Minibinder design against a Bdellovibrionales phosphatidylethanolamine-binding protein

The target is a phosphatidylethanolamine-binding protein from unclassified Bdellovibrionales, possibly a single domain of it.

Target sequence: MQLQSDALDYEGRFDSRYTCDLDNSSPELRWDDPPEGTRSFAVVAEDLDHRTGPFTHWLIYRIPPQIRHLPAGIPAQESLPNGIRQGLNGFGKLGYTGPCPPYQDRAHHYRVRIFALSEDPEIPARITREALLERLKPLTLAEGELFGEYARIAKKAG

Starting binder sequence: GMSKEEQKKEIRRLLKEIYVEEGKPSSPGDDMMEELKDELKDEKFRKWSIAFLRFRLEELRRAKQ

The predicted pose of the binder on its target:
Amino acid sequence: MQLQSDALDYEGRFDSRYTCDLDNSSPELRWDDPPEGTRSFAVVAEDLDHRTGPFTHWLIYRIPPQIRHLPAGIPAQESLPNGIRQGLNGFGKLGYTGPCPPYQDRAHHYRVRIFALSEDPEIPARITREALLERLKPLTLAEGELFGEYARIAKKAG
Amino acid sequence: GMSKEEQKKEIRRLLKEIYVEEGKPSSPGDDMMEELKDELKDEKFRKWSIAFLRFRLEELRRAKQ
Repeated sequence: MQLQSDALDYEGRFDSRYTCDLDNSSPELRWDDPPEGTRSFAVVAEDLDHRTGPFTHWLIYRIPPQIRHLPAGIPAQESLPNGIRQGLNGFGKLGYTGPCPPYQDRAHHYRVRIFALSEDPEIPARITREALLERLKPLTLAEGELFGEYARIAKKAG
Repeated sequence: GMSKEEQKKEIRRLLKEIYVEEGKPSSPGDDMMEELKDELKDEKFRKWSIAFLRFRLEELRRAKQ
């Protein structure tokens, strides 16, 4: 199962539209070839270079098994149409918050994972990353992932 | 542009049509509207939902030719 997004350039860097430096909008996601028996999907996005360990940027789950595409700009709500849900990110907000590494840090590396699940489990609203991953583990038929990086460049004062 | 009430009616209509296209009864669309009642207060949510559901319905219908 392959995960793809237009949010990354040819060098694997996030476009600023999907970061705290511009629109902070969720990226478009596409995937293909889920295993037979898939009943739902979940997506987890994380900063792998946060000093406290993986830092949650996005939890979205209960995605119907027929869906292969999430459009950009998903609203910051715990419940979406068609039964889709979002959890709390590491900033204490619902839904997506884009890359926002400290100024002058080297680029942080982000991982977006998609899980094809054998069930559509009841998952509470406002779930955290660790709690979500624990629930997904026994249900996971396949995974897909993509990596991106982002660094903020301090701009000269005008 | 659509009013808040027109946007809600469109979302309800689209949900019902999607459930039917998935081989399900349309009545769960009304249950979904109640579940989303607080989210439906937000205009950005209503606009995004309409765009997402229209795209989803087009995909379902295209797959059936």

All structures and binding effects described here come from computation, not from measurement.

Step 1. With the edit F45S, the binder is predicted to bind more weakly than the starting design, which remains the baseline. F45, in the binder's third helix, rests against target P75, Q77, L80 and P81. The serine variant cannot be placed reliably on the target, probably because a small polar side chain leaves this largely nonpolar patch uncovered.

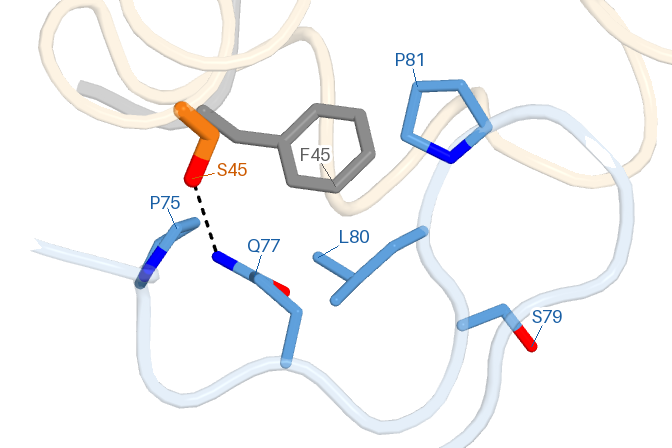
F45S beside target P75, Q77, L80 and P81, with the old side chain in gray, the new one in orange and target residues in blue. These views use one predicted model apiece and draw its polar contacts as dashes; some don't hold up in repeat predictions, and the text doesn't count them.

Step 2. D42Q and F45Y together are predicted to diminish binding, and neither is kept. Binder D42, in a loop, only grazes target Q77, while F45 is central to the interface. The variant's position is uncertain, so contacts cannot show whether the lost charge or the added hydroxyl is responsible.

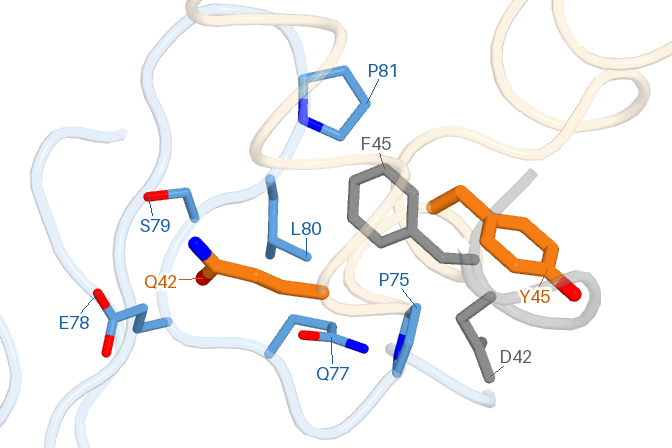
F45Y and D42Q near target P75, Q77, L80 and P81, with the variant laid onto the earlier design's pose.

Step 3. L36E is paired with E39K, and predicted affinity falls. In the binder's second helix, L36 lies against target S79, L80 and P81, and E39 touches target Q77 close to the like-charged E78. Lysine could relieve that repulsion, but glutamate at 36 brings a charge to a mostly nonpolar contact. No dependable binding mode emerges to separate these effects, and the baseline stands.

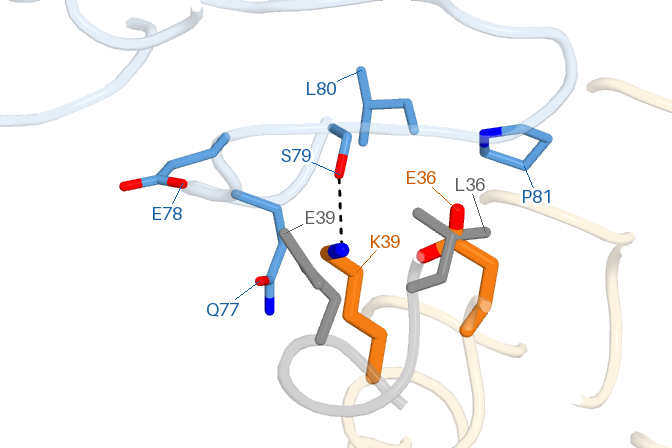
E39K and L36E beside target Q77, E78, S79, L80 and P81.

Step 4. For M32L with F52L, predicted binding is weaker, so both are dropped. Binder M32 touches target N82, and F52, in the third helix, sits among target I67, P71 and I84. Leucine is also hydrophobic but may fill that space less well than a broad ring. The variant has no reliable placement, and M32L could contribute too.

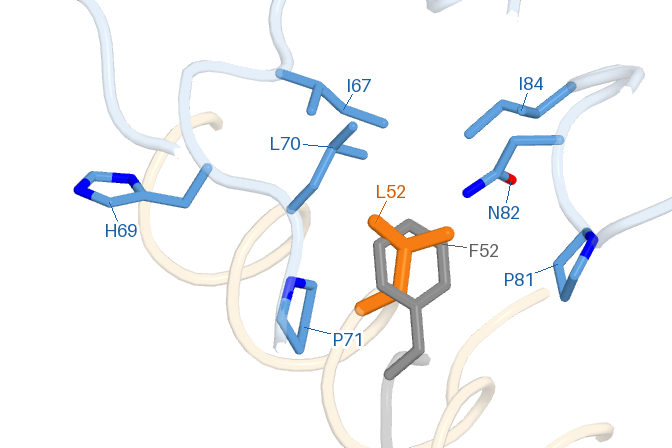
F52L among target I67, P71, P81 and I84.

Step 5. R56Y is predicted to boost binding greatly and becomes the baseline. The arginine, in the binder's third helix, lies along target Q66 and I67. Tyrosine keeps I67 and reaches P64 and N82 in place of Q66. Binder W48 also gains contact with target G73, and F52 with target P81. An uncharged ring probably suits the proline and isoleucine surfaces better than a flexible, charged chain, and may seat the whole helix more snugly.

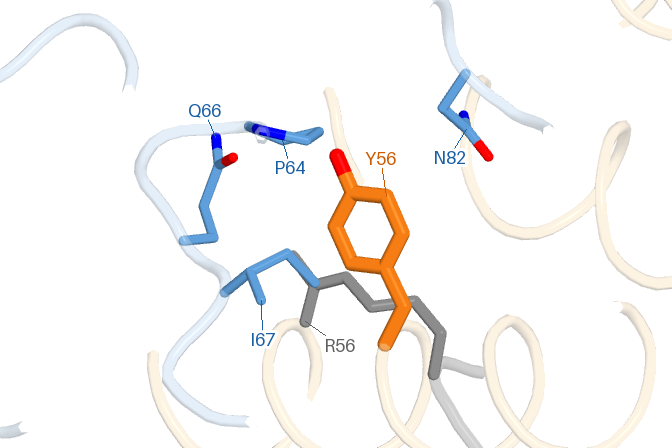
R56Y with target P64, Q66, I67 and N82.

Step 6. When F52Y is combined with E59K, predicted affinity falls sharply, and the baseline is unchanged. Binder F52 is now surrounded by target I67, L70, P71, P81 and I84, while E59 just brushes target Q66 and R68. A hydroxyl may be awkward in the nonpolar cluster, or lysine may be repelled by R68. The variant's placement is too uncertain to tell.

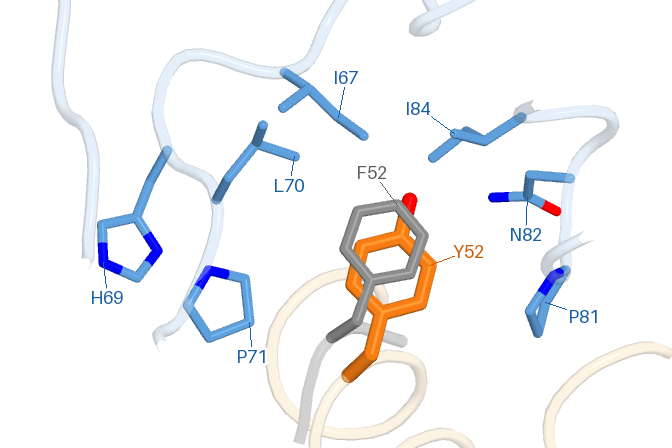
F52Y among target I67, L70, P71, P81 and I84.

Step 7. The F45L variant is predicted to bind much more weakly and is discarded. Leucine keeps target P75 but loses Q77, L80 and P81. Binder E35 loses its salt bridge to target R85, and W48 and F52 give up their contacts with target G73 and P81. New hydrogen bonds, from binder D42 to target Q77 and binder Y56 to target Q66, do not compensate. Hydrophobicity alone seems insufficient at 45, where the ring's breadth probably matters.

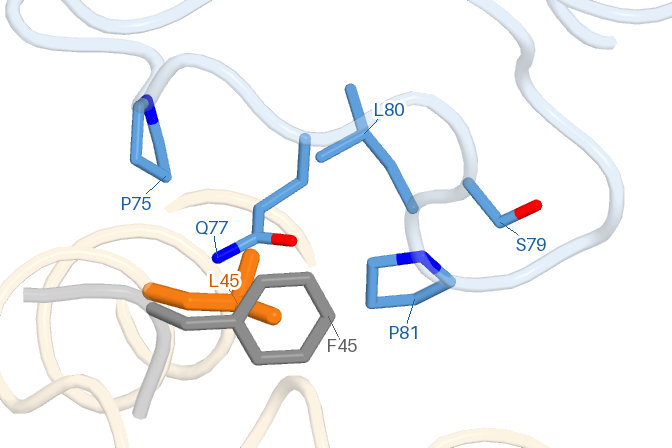
F45L beside target P75, Q77, L80 and P81.

Step 8. Y56M makes predicted binding weaker, so tyrosine stays. Methionine meets the same target residues, P64, I67 and N82, and the visible changes lie further along the helix. Binder W48 gains target P81 but loses P71 and G73, including a hydrogen bond to the P71 backbone. The rigid ring at 56 may help hold the helix where W48 fits best.

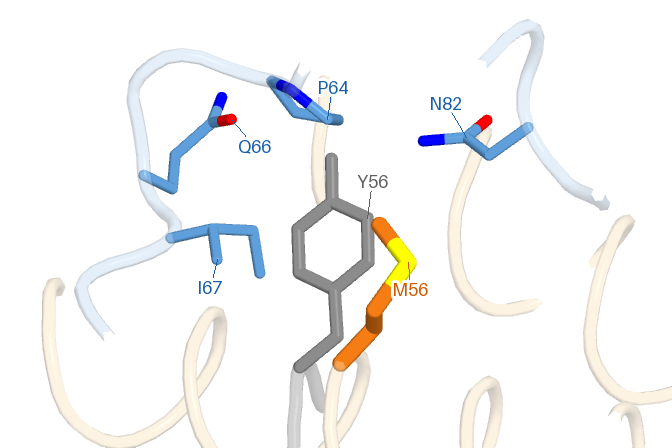
Y56M with target P64, Q66, I67 and N82.

Step 9. F45Y and L60I are predicted to diminish binding as a pair, and are not retained. Y45 keeps the phenylalanine's contacts and adds a hydrogen bond to the backbone of target S79. I60, like the leucine, touches target Q66. Binder S49 gains target P81, and Y56 forms a hydrogen bond to target N82. However, binder W48 loses target G73 and its bond to the P71 backbone, and F52 loses target L70. These losses may outweigh the gains, though neither edit can be singled out.

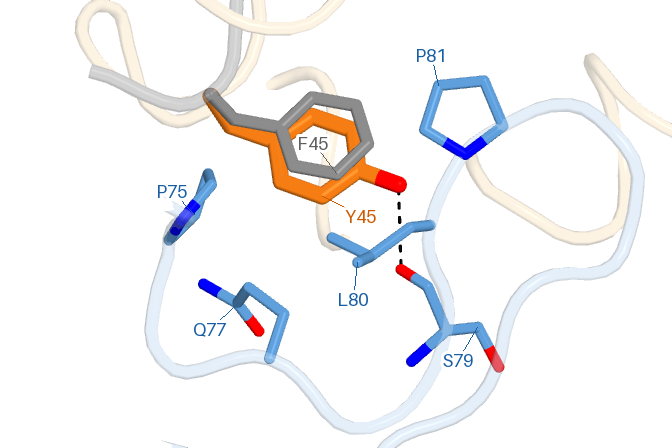
F45Y beside target P75, Q77, S79, L80 and P81.

Step 10. With L36K alone, predicted binding is far weaker, and the baseline keeps its leucine. That leucine covers target S79, L80 and P81, whereas lysine makes no lasting contact and the binder adopts a different pose. As with the earlier glutamate, a charge seems poorly suited to this surface.

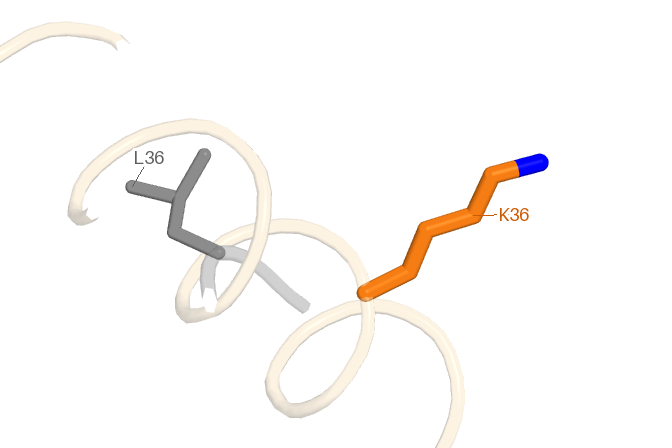
L36K with the old binder laid onto the new pose, where no target residue is close enough to be drawn.

Step 11. The variant carrying E22R and F45N is predicted to bind far more weakly and is set aside. Binder E22, in the first helix, has only a glancing contact with target Q66. Asparagine at 45 removes the ring from the patch around target P75, L80 and P81, and the binder cannot be positioned with confidence. This resembles F45S, although the charge reversal may add to the loss.

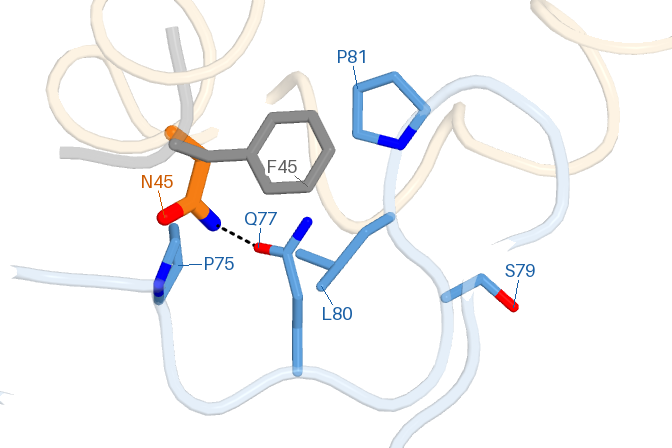
F45N beside target P75, Q77, L80 and P81.

Step 12. L36W with F52Y leaves predicted binding about the same, and the baseline is retained. W36 touches only target P81, giving up S79 and L80. Y52 keeps the phenylalanine's contacts and adds a hydrogen bond to target N82. Binder W48 gains target L70 and P81, and D42 bonds to target Q77, while M32, E35 and L60 lose target N82, R85 and Q66, respectively. Gains and losses may cancel. Tyrosine can evidently fit at 52 in this setting, so the hydroxyl need not explain step 6.

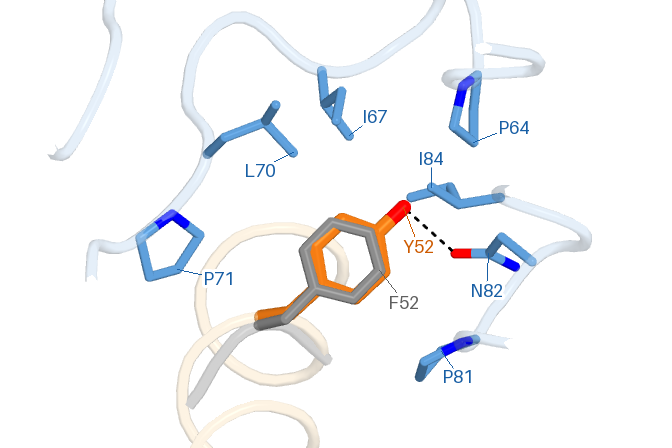
F52Y among target I67, L70, P71, P81, N82 and I84.

Step 13. On making S26A and F55N, predicted affinity rises, and both edits enter the baseline. Binder position 26, in the second helix, has no persistent target contact before or after. In the third helix, N55 touches target H69 just as F55 does. The contacts do not explain the gain. Alanine may stabilize its helix, or a polar residue may suit the edge of the interface.

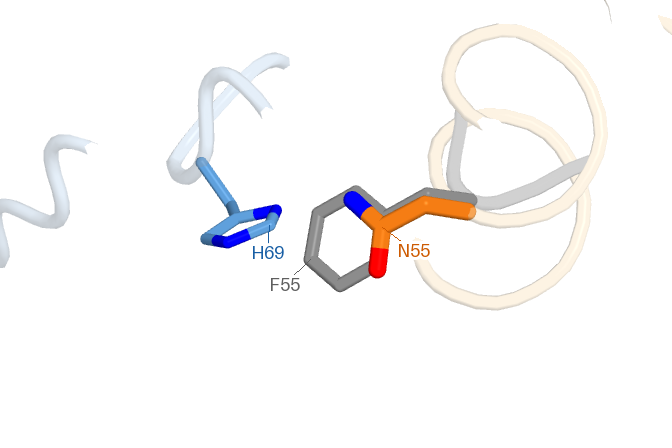
F55N next to target H69.

Step 14. P28A with A51I is predicted to bind more tightly, and both are carried forward. Binder position 28 stays clear of the target. A51 scarcely reaches target P71, but isoleucine sits against its ring. Binder W48 adds a hydrogen bond to the backbone of target A72, while N55 loses target H69. Fuller nonpolar coverage of P71 is a plausible cause, though removing proline from the second helix may also help.

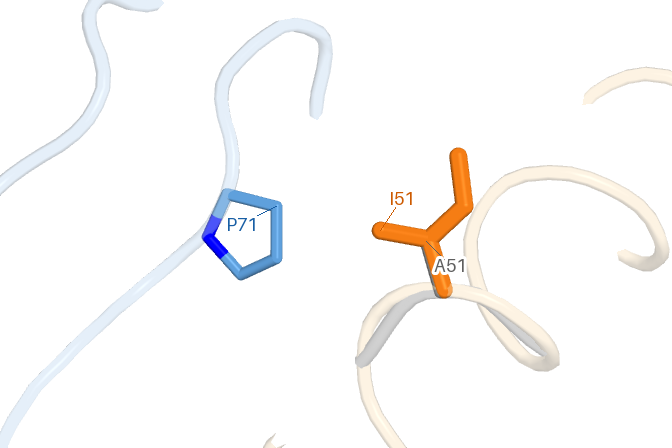
A51I next to target P71.

Step 15. E35P is predicted to diminish binding and is not adopted. In this baseline, binder E35 only skims target R85. Proline has no stable target contact, and the neighboring L36 loses target P81. Since proline lacks the backbone hydrogen-bond donor that a helix uses, it may distort the segment that presents L36.

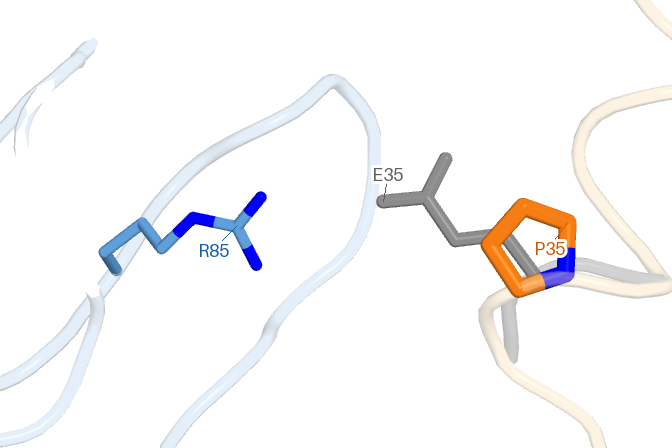
E35P near target R85.

Step 16. After W48P, predicted affinity falls steeply, so the baseline keeps tryptophan. Binder W48 lies against target P71, I74, P75 and L80 and forms hydrogen bonds to the backbone of P71 and A72. The proline variant finds no dependable position. It lacks both the large ring and its donor nitrogen, and may also kink the third helix.

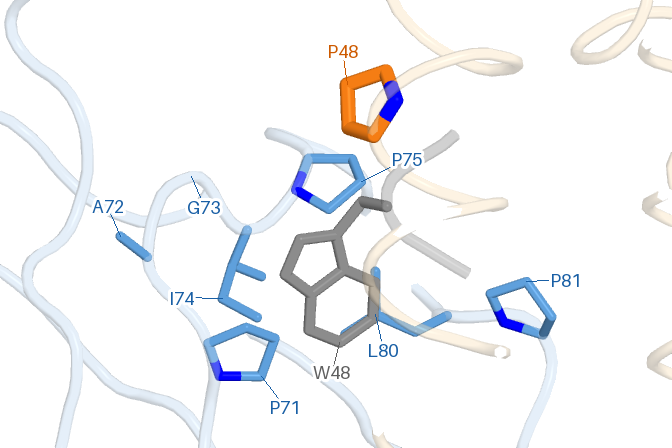
W48P beside target P71, A72, I74, P75 and L80.

Step 17. For I18F, predicted binding is much weaker, and the edit is dropped. Binder I18, in the first helix, is only just within reach of target N82. Phenylalanine makes fuller contact there, but binder F52 loses target L70. These small changes hardly explain so large a drop, though the bulkier ring may disturb how the binder's helices fit together.

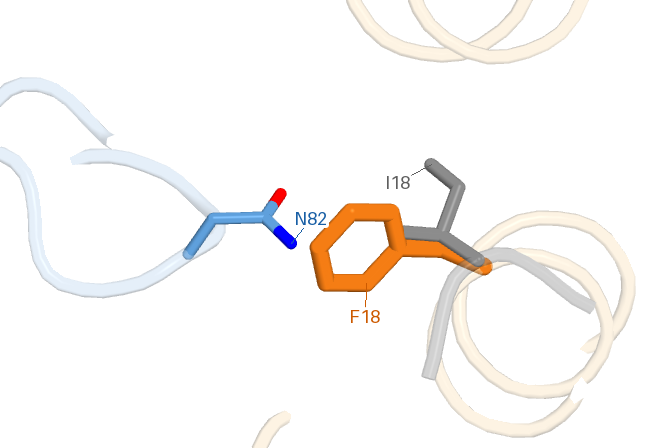
I18F next to target N82.

The best design overall is the baseline from step 14, carrying S26A, P28A, A51I, F55N and R56Y. It is predicted to bind far more tightly than the starting design, with a confidently modelled interface.

Final binder sequence: GMSKEEQKKEIRRLLKEIYVEEGKPASAGDDMMEELKDELKDEKFRKWSIIFLRNYLEELRRAKQ

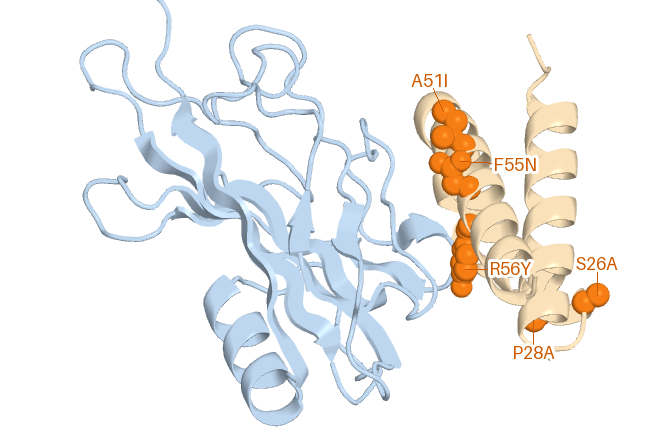
The whole final complex, with the target in pale blue, the binder in pale orange and side chains that differ from the start as orange spheres.

The predictions favor a binder that covers the target's proline-rich, largely nonpolar surface from P64 to I84 with aromatic side chains on one helix. At binder position 45 they favor phenylalanine, spanning target P75, Q77, L80 and P81. At 48 they favor tryptophan, which combines nonpolar contact with hydrogen bonding to the target backbone around P71 and A72. Position 52 suits a ring among target I67, L70, P71, P81 and I84, and 56 suits tyrosine against target P64, I67 and N82, ahead of methionine or arginine.

Around these rings, the favored design has leucine at 36 over target S79, L80 and P81, and isoleucine at 51 against target P71. Binder M32, E39, L53 and L60 complete the interface. I51, N55, A26 and A28 arrive in pairs, so their individual value is unresolved.

The predictions disfavor smaller side chains at 45, charge at 36, proline at 35 or 48, and phenylalanine at 18. Added hydrogen bonds appear to be a poor trade when they come with lost contacts at F45, W48 or F52.